# Mutations in a helical minibinder against a Treponema DUF6884 protein

The target, a DUF6884 domain-containing protein from Treponema: MKKIVLISCSKEKEPGKHRAEDLYIGNLYKKELAYAKHVIKPDMIFILSDEYHLLELPAEVARYEVDLKKQTPDEQKAWAQKVLASLKEKTDIEKDEFIILAGETHFRYLKPALKNCSTPLHEKGRIGEQEHWLKEELAKRGIKV

The starting minibinder, 83 residues long: SEEDKRLAKKYKEELRITIKKRDMVDEILAALEHELQRLEEAGKDSADAKEVRKKIAFNDRIYARLEGIIAELRRKLAEIAAR

Co-folded model of the target and the binder:
Amino acid sequence: MKKIVLISCSKEKEPGKHRAEDLYIGNLYKKELAYAKHVIKPDMIFILSDEYHLLELPAEVARYEVDLKKQTPDEQKAWAQKVLASLKEKTDIEKDEFIILAGETHFRYLKPALKNCSTPLHEKGRIGEQEHWLKEELAKRGIKV
Amino acid sequence: SEEDKRLAKKYKEELRITIKKRDMVDEILAALEHELQRLEEAGKDSADAKEVRKKIAFNDRIYARLEGIIAELRRKLAEIAAR
């Protein structure tokens, strides 16, 4: 049994081609990544990408303008199926523990398919409250993001 | 029943649209909070900061209204499912 963290991407992106972890520059994303790396310390971290579905941190990718929030429910379901297909290749969706640091648009159709899954940011409330909570958790460990 | 199916479909669509609007407002609020933080750190407790606080208050009220609509739609769907 492995511990897997899935973090949301951001709309804010660096221009050009980058390692996936460096492409996304949104404020919430930065805190999610730092929290995953320094607090959770999982066996694997993946980025939930609106365009590329599931990315490992070092994957080389280019910016894109796809926004899952603007897509239809059927398109969001199709996106989730592609993410799940990739997860099945890389993890055990029946036995591994999944911690999803993402909003409802990203986890809505994904979470029901993951046997052992939690969405800890969702219960913290709005984006600002999520960022505040992450900032305080990181500060407990001397990390400023 | 067919009427219950039609009503549930209507409420599910309204719910989806309302959640989308609420999530957009959530993003607006997060951006405004960061702008306010930037102004305050620069020592600009000025007309600009006051205007940003006004926009936050306005969007906060919209968020609360949308949350109320979402809660009501979920209640209606649960009532149909229990029939």

The site consisted of several helical segments of the target and their neighbouring loops. At the start, binder helix 1 made most of the contacts, reaching from target Pro73, past Lys69 and Ile127, to Asn27 and Glu131. Binder helix 2 met the target at Arg126. All structures and binding outcomes described here were computed, and none was measured.

## Glu27Lys

The first candidate reversed the charge of binder Glu27, in helix 1, which lay against target Lys69 and formed a salt bridge with it. The predicted affinity conferred by Glu27Lys trailed far behind that of the starting design. The binder could no longer be placed reliably on the target, probably because attraction to Lys69 had turned into repulsion. Glu27 was retained.

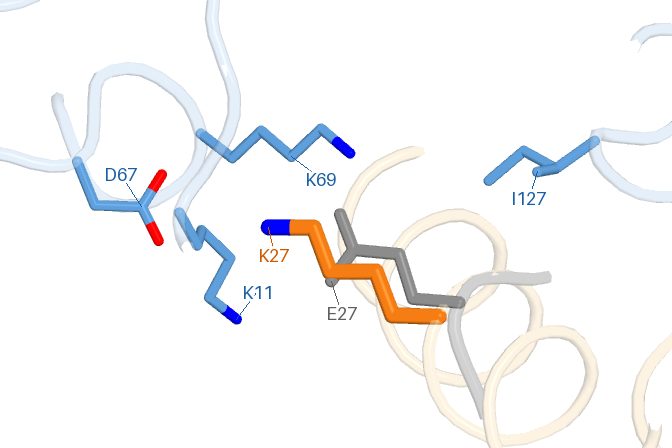
Glu27Lys, with the old side chain in gray, the new one in orange, and target Lys11, Asp67, Lys69 and Ile127 in blue. These views use one predicted model apiece and draw its polar contacts as dashes; the discussion ignores those that don't recur across predictions.

## Lys12Ser

Binder Lys12, early in helix 1, had no lasting contact with the target. Its mutation to serine was predicted to enhance affinity, and this candidate became the best design so far. The serine found no steady partner either, so direct contacts did not explain the gain.

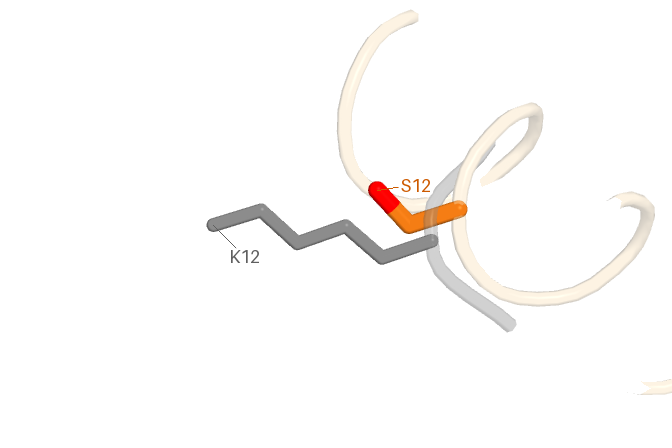
Lys12Ser, with no target residue near enough to be drawn.

## Leu29Pro

Proline replaced binder Leu29, a helix 1 residue that only grazed target Arg126. Here the mutation sharply lowered predicted binding, and it was dropped. No convincing bound arrangement emerged. With so little contact to lose, the likely cause was the backbone: proline lacks the amide hydrogen needed for helical hydrogen bonding and could have distorted the main binding helix.

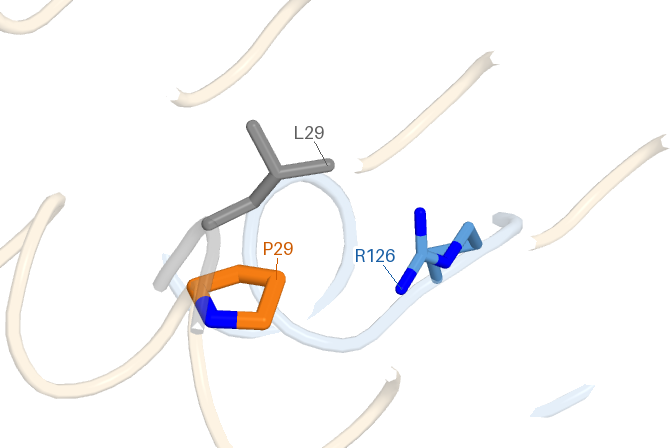
Leu29Pro beside target Arg126.

## Asp60Leu

In helix 2, binder Asp60 formed a salt bridge with target Arg126. Asp60Leu yielded a binder expected to grip the target about as firmly as the best design so far, and the aspartate stayed. The leucine rested against Arg126, binder Glu33 took up a salt bridge to that arginine, and binder His34 lost its packing against target Glu131. The substitute ion pair and the leucine contact may have offset what was lost.

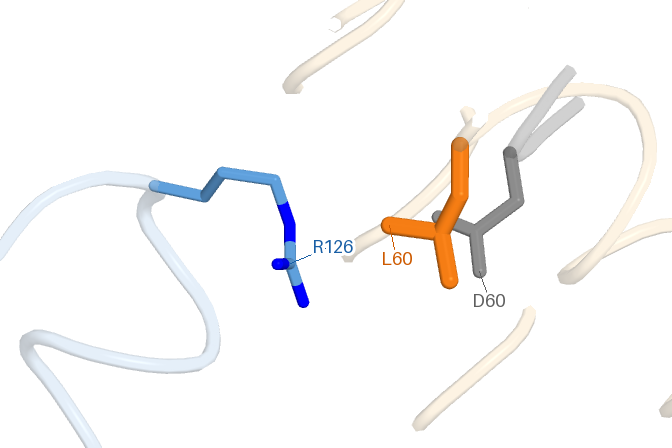
Leucine in place of binder Asp60, shown with target Arg126.

## Glu27Asp

In the best design so far, binder Glu27 formed salt bridges with target Lys11 and Lys69 and also leaned on Lys69. Glu27Asp kept the charge on a side chain one methylene shorter. Its computed affinity fell below that of the glutamate version, so it was not kept. The aspartate still paired with Lys69 but lost both the packing and the bridge to Lys11, suggesting that reach mattered as well as charge.

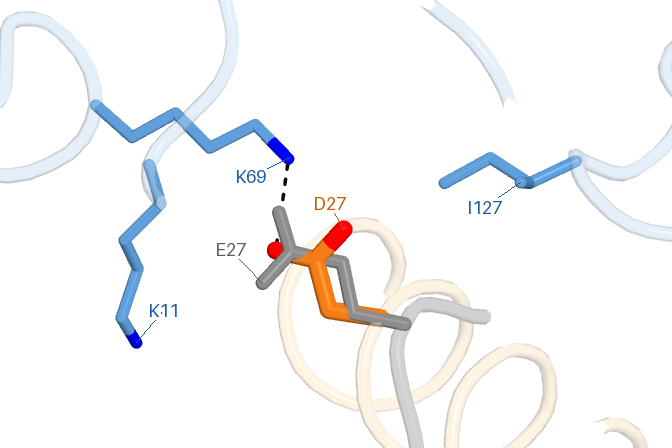
Glu27Asp near target Lys11, Lys69 and Ile127.

## His34Asn

Binder His34, toward the far end of helix 1, sat against target Asn27 and Glu131 and hydrogen-bonded to both. His34Asn came out as affinity-reducing in the prediction and was set aside. The asparagine made only glancing contact with those residues. Its amide can form hydrogen bonds, but it was probably too short to make them across this gap.

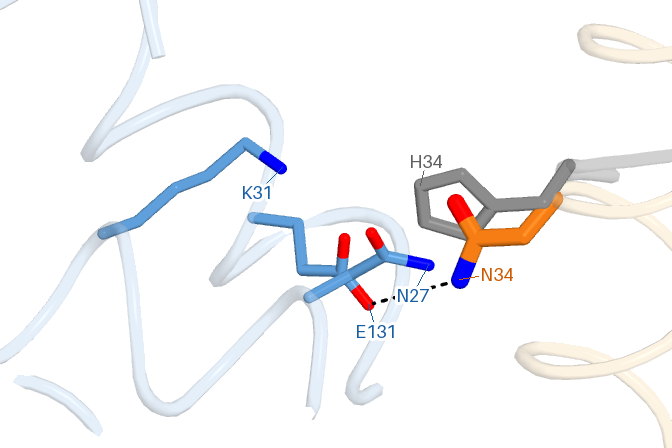
His34Asn with target Asn27, Lys31 and Glu131.

## Glu27Tyr

This candidate put tyrosine in place of binder Glu27, the ionic partner of target Lys11 and Lys69. The mutation lowered modelled binding by a wide margin, and the glutamate remained. There was no dependable complex to inspect. An aromatic ring can lie along a lysine side chain, but neither the ring nor its hydroxyl appeared able to stand in for the negative charge.

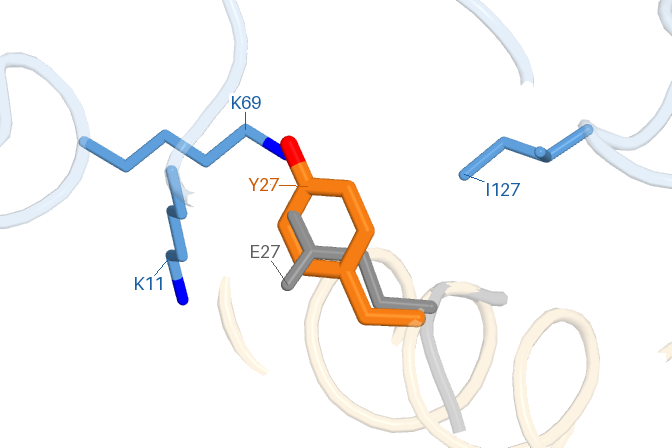
Glu27Tyr laid onto the earlier design's pose, with target Lys11, Lys69 and Ile127.

## Glu27Leu

Leucine replaced the same binder glutamate, putting an aliphatic side chain where the acid had met target Lys11 and Lys69. The resulting binder was predicted to hold the target far less firmly than the best design so far and was discarded. Its position on the target was again uncertain. Taken together, the lysine, aspartate, tyrosine and leucine variants suggested that position 27 needed a carboxylate first, and glutamate's length second.

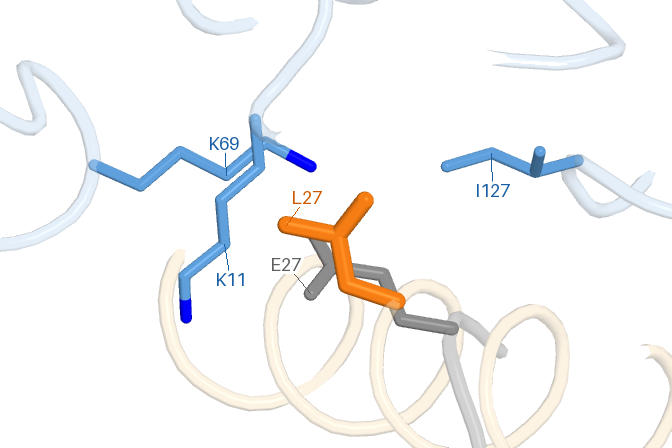
Glu27Leu among target Lys11, Lys69 and Ile127.

## Arg16Ala

Binder Arg16, in helix 1, lay against target Pro73, and the mutation cut its side chain back to a methyl group. The predicted affinity conferred by Arg16Ala far exceeded that of the best design so far, and it was carried forward with Lys12Ser.

The binder shifted on the target. Ala16 touched both Pro73 and target Arg108, binder Leu15 also settled against Arg108, and binder Ser12 now hydrogen-bonded to it through both backbone and side chain. The long, positive Arg16 had plausibly held this part of the helix away from Arg108 by bulk, charge or both.

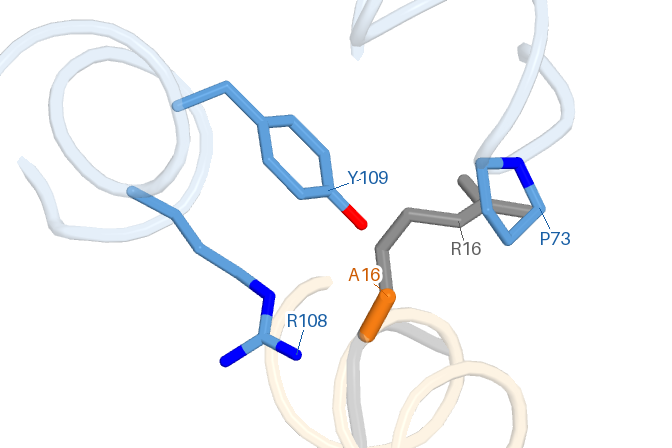
Arg16Ala, with the old binder laid onto the new pose beside target Pro73, Arg108 and Tyr109.

## Asp23His

Binder Asp23, in the middle of helix 1, rested on target Lys69 and hydrogen-bonded to the backbone and side chain of target Thr105. Histidine at this position was predicted to be strongly affinity-reducing and was not adopted. No well-defined binding mode remained. The bulkier, largely neutral ring probably could not fit and accept hydrogen bonds as the carboxylate had.

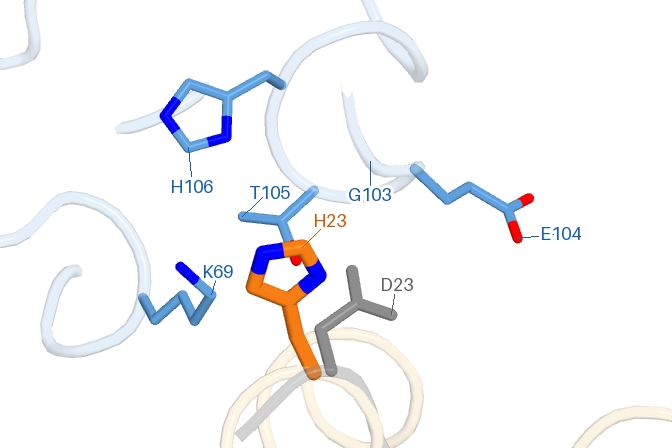
Asp23His laid onto the earlier design's pose, with target Lys69, Gly103, Glu104, Thr105 and His106.

## Lys20Ser

Serine replaced binder Lys20, which reached from helix 1 to hydrogen-bond with the backbone of target Gln71. Here the mutation raised predicted binding, and it joined Lys12Ser/Arg16Ala in the best design so far. Ser20 gave up the Gln71 contact, tucked against target Lys69 and hydrogen-bonded to target Gln76. A short polar residue seemed to suit this close approach, and removing a positive charge near Lys69 may also have helped.

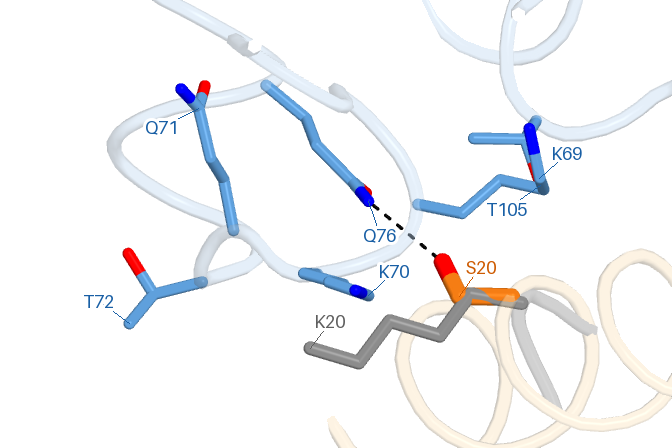
Lys20Ser with target Lys69, Lys70, Gln71, Thr72, Gln76 and Thr105.

## Asp23Glu

Binder Asp23 now contacted target Lys69 and hydrogen-bonded to the backbone of target Glu104 and Thr105, as well as the Thr105 hydroxyl. Asp23Glu yielded a binder expected to hold on about as firmly as the best design so far, which kept its aspartate.

The glutamate preserved those hydrogen bonds while its packing moved from Lys69 to target Gly103, Glu104 and Thr105. Binder Ser20 gained a hydrogen bond to Thr105, binder Met24 touched target Lys70, and binder Glu27 no longer sat close to the like charge of target Asp67. These changes brought no clear net benefit. What seemed to count was the hydrogen-bonding carboxylate, which both acids supplied and histidine lacked.

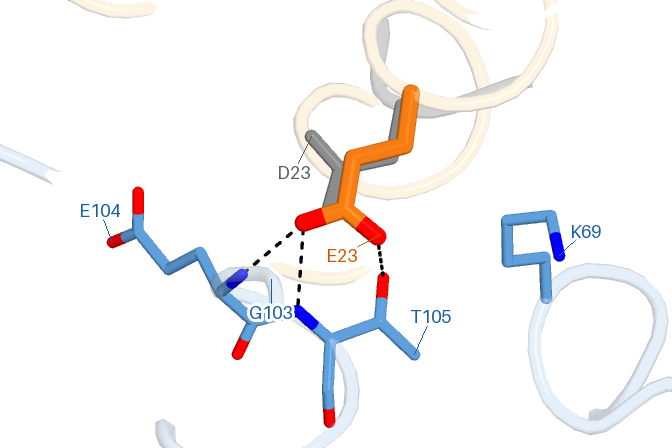
Asp23Glu beside target Lys69, Gly103, Glu104 and Thr105.

## Ala16Ser

This mutation added a hydroxyl to binder Ala16, which nestled against target Pro73 and Arg108. The computed affinity with Ala16Ser roughly equalled that of the best design so far, so alanine stayed. Serine kept the packing and added hydrogen bonds to target Gln76 and Tyr109, which perhaps only repaid the cost of stripping water from the hydroxyl. Either small, uncharged residue apparently fitted better than arginine had.

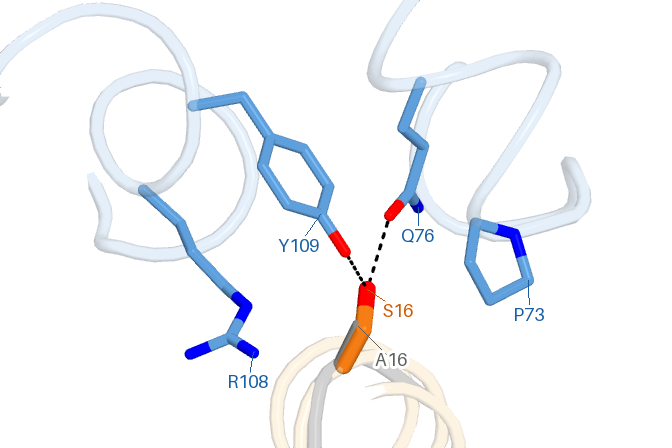
Ala16Ser with target Pro73, Gln76, Arg108 and Tyr109.

## His34Arg

Binder His34 was still hydrogen-bonded to target Asn27 and Glu131 and lay against Asn27. His34Arg was essentially affinity-neutral in the prediction and was not carried forward. The arginine stayed against Asn27 and formed a salt bridge with Glu131, while binder Glu27 met target Ile127 and was no longer close to target Asp67. Histidine and arginine could both span the gap, which probably explained why they fared better than asparagine.

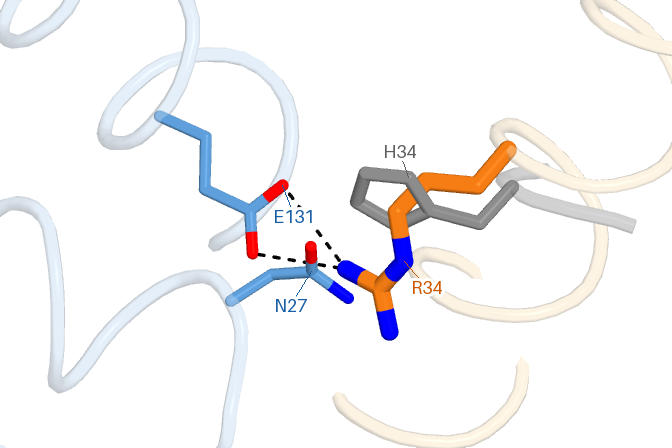
His34Arg next to target Asn27 and Glu131.

## Glu13Val

Valine replaced binder Glu13, a helix 1 residue that sat near another negative charge, target Asp74. Here the mutation kept modelled binding about steady, and the best design so far was unchanged. The valine removed the like-charge pairing and merely brushed target Pro73. Any repulsion at this edge of the interface may have been weak because of screening by water.

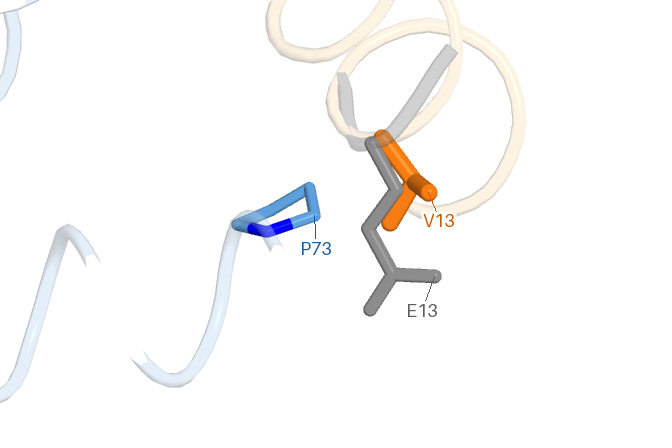
Glu13Val near target Pro73.

## Ala30Lys

Binder Ala30, in helix 1, pressed its methyl group against target Ile127. Ala30Lys yielded a binder predicted to grip far less firmly than the best design so far, and alanine was retained. The candidate had no credible placement on the target. Most likely the helix passed too close to Ile127 to accommodate a long, charged side chain.

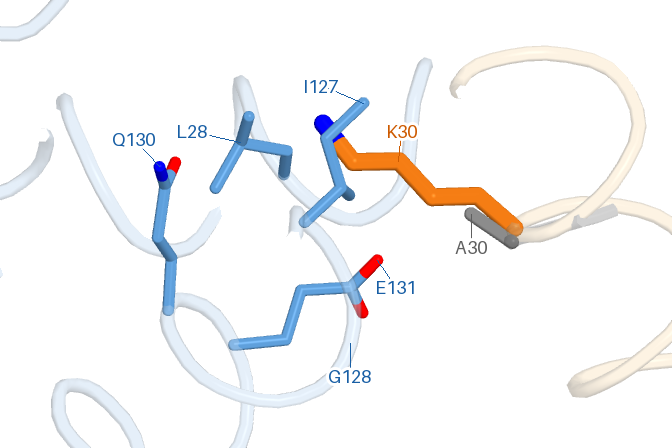
Ala30Lys laid onto the earlier design's pose, with target Leu28, Ile127, Gly128, Gln130 and Glu131.

## Lys12Ser/Arg16Ala/Lys20Ser

The best design overall carried Lys12Ser/Arg16Ala/Lys20Ser. It was predicted to bind far better than the start, and its interface was modelled with confidence.

Its sequence: SEEDKRLAKKYSEELAITISKRDMVDEILAALEHELQRLEEAGKDSADAKEVRKKIAFNDRIYARLEGIIAELRRKLAEIAAR

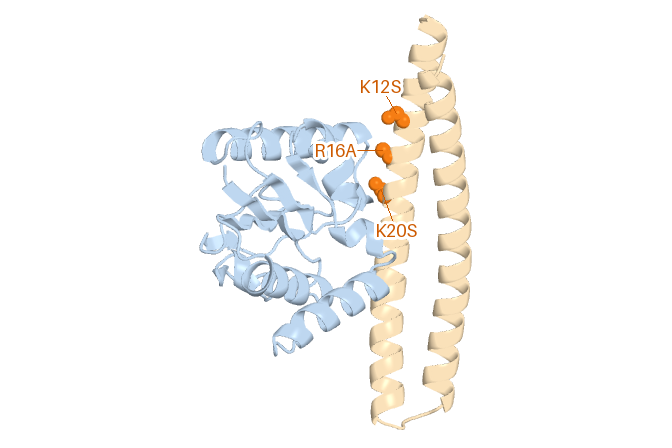
The whole final complex, with the target in pale blue, the binder in pale orange and the side chains that differ from the start as orange spheres.

## What this target wants from a binder

The predictions favored an unbroken helix 1 lying close to the target, with acidic anchors at its centre. Binder position 27 did best with glutamate facing target Lys69. Position 23 accepted either aspartate or glutamate for hydrogen bonding to target Glu104 and Thr105.

Around those anchors, small side chains were favored: alanine or serine at binder position 16 against target Pro73 and Arg108, serine at 20 beside target Gln76, and alanine at 30 against target Ile127. Serine was also preferred to lysine at 12, although it reached Arg108 only after the binder shifted. Position 34 called for a polar residue long enough to reach target Asn27 and Glu131, such as histidine or arginine.

The final model also placed binder Asp26 and Tyr63 against target Arg126 and paired binder Arg22 and Arg74 with target Glu104, though no mutation tested those positions. Binder positions 13 and 60 each tolerated the hydrophobic replacement tried.

The changes to avoid in the binder, by these predictions, were removing or shortening the acid at 27, histidine at 23, asparagine at 34, a proline within helix 1, and long, positively charged side chains at 16, 20 or 30.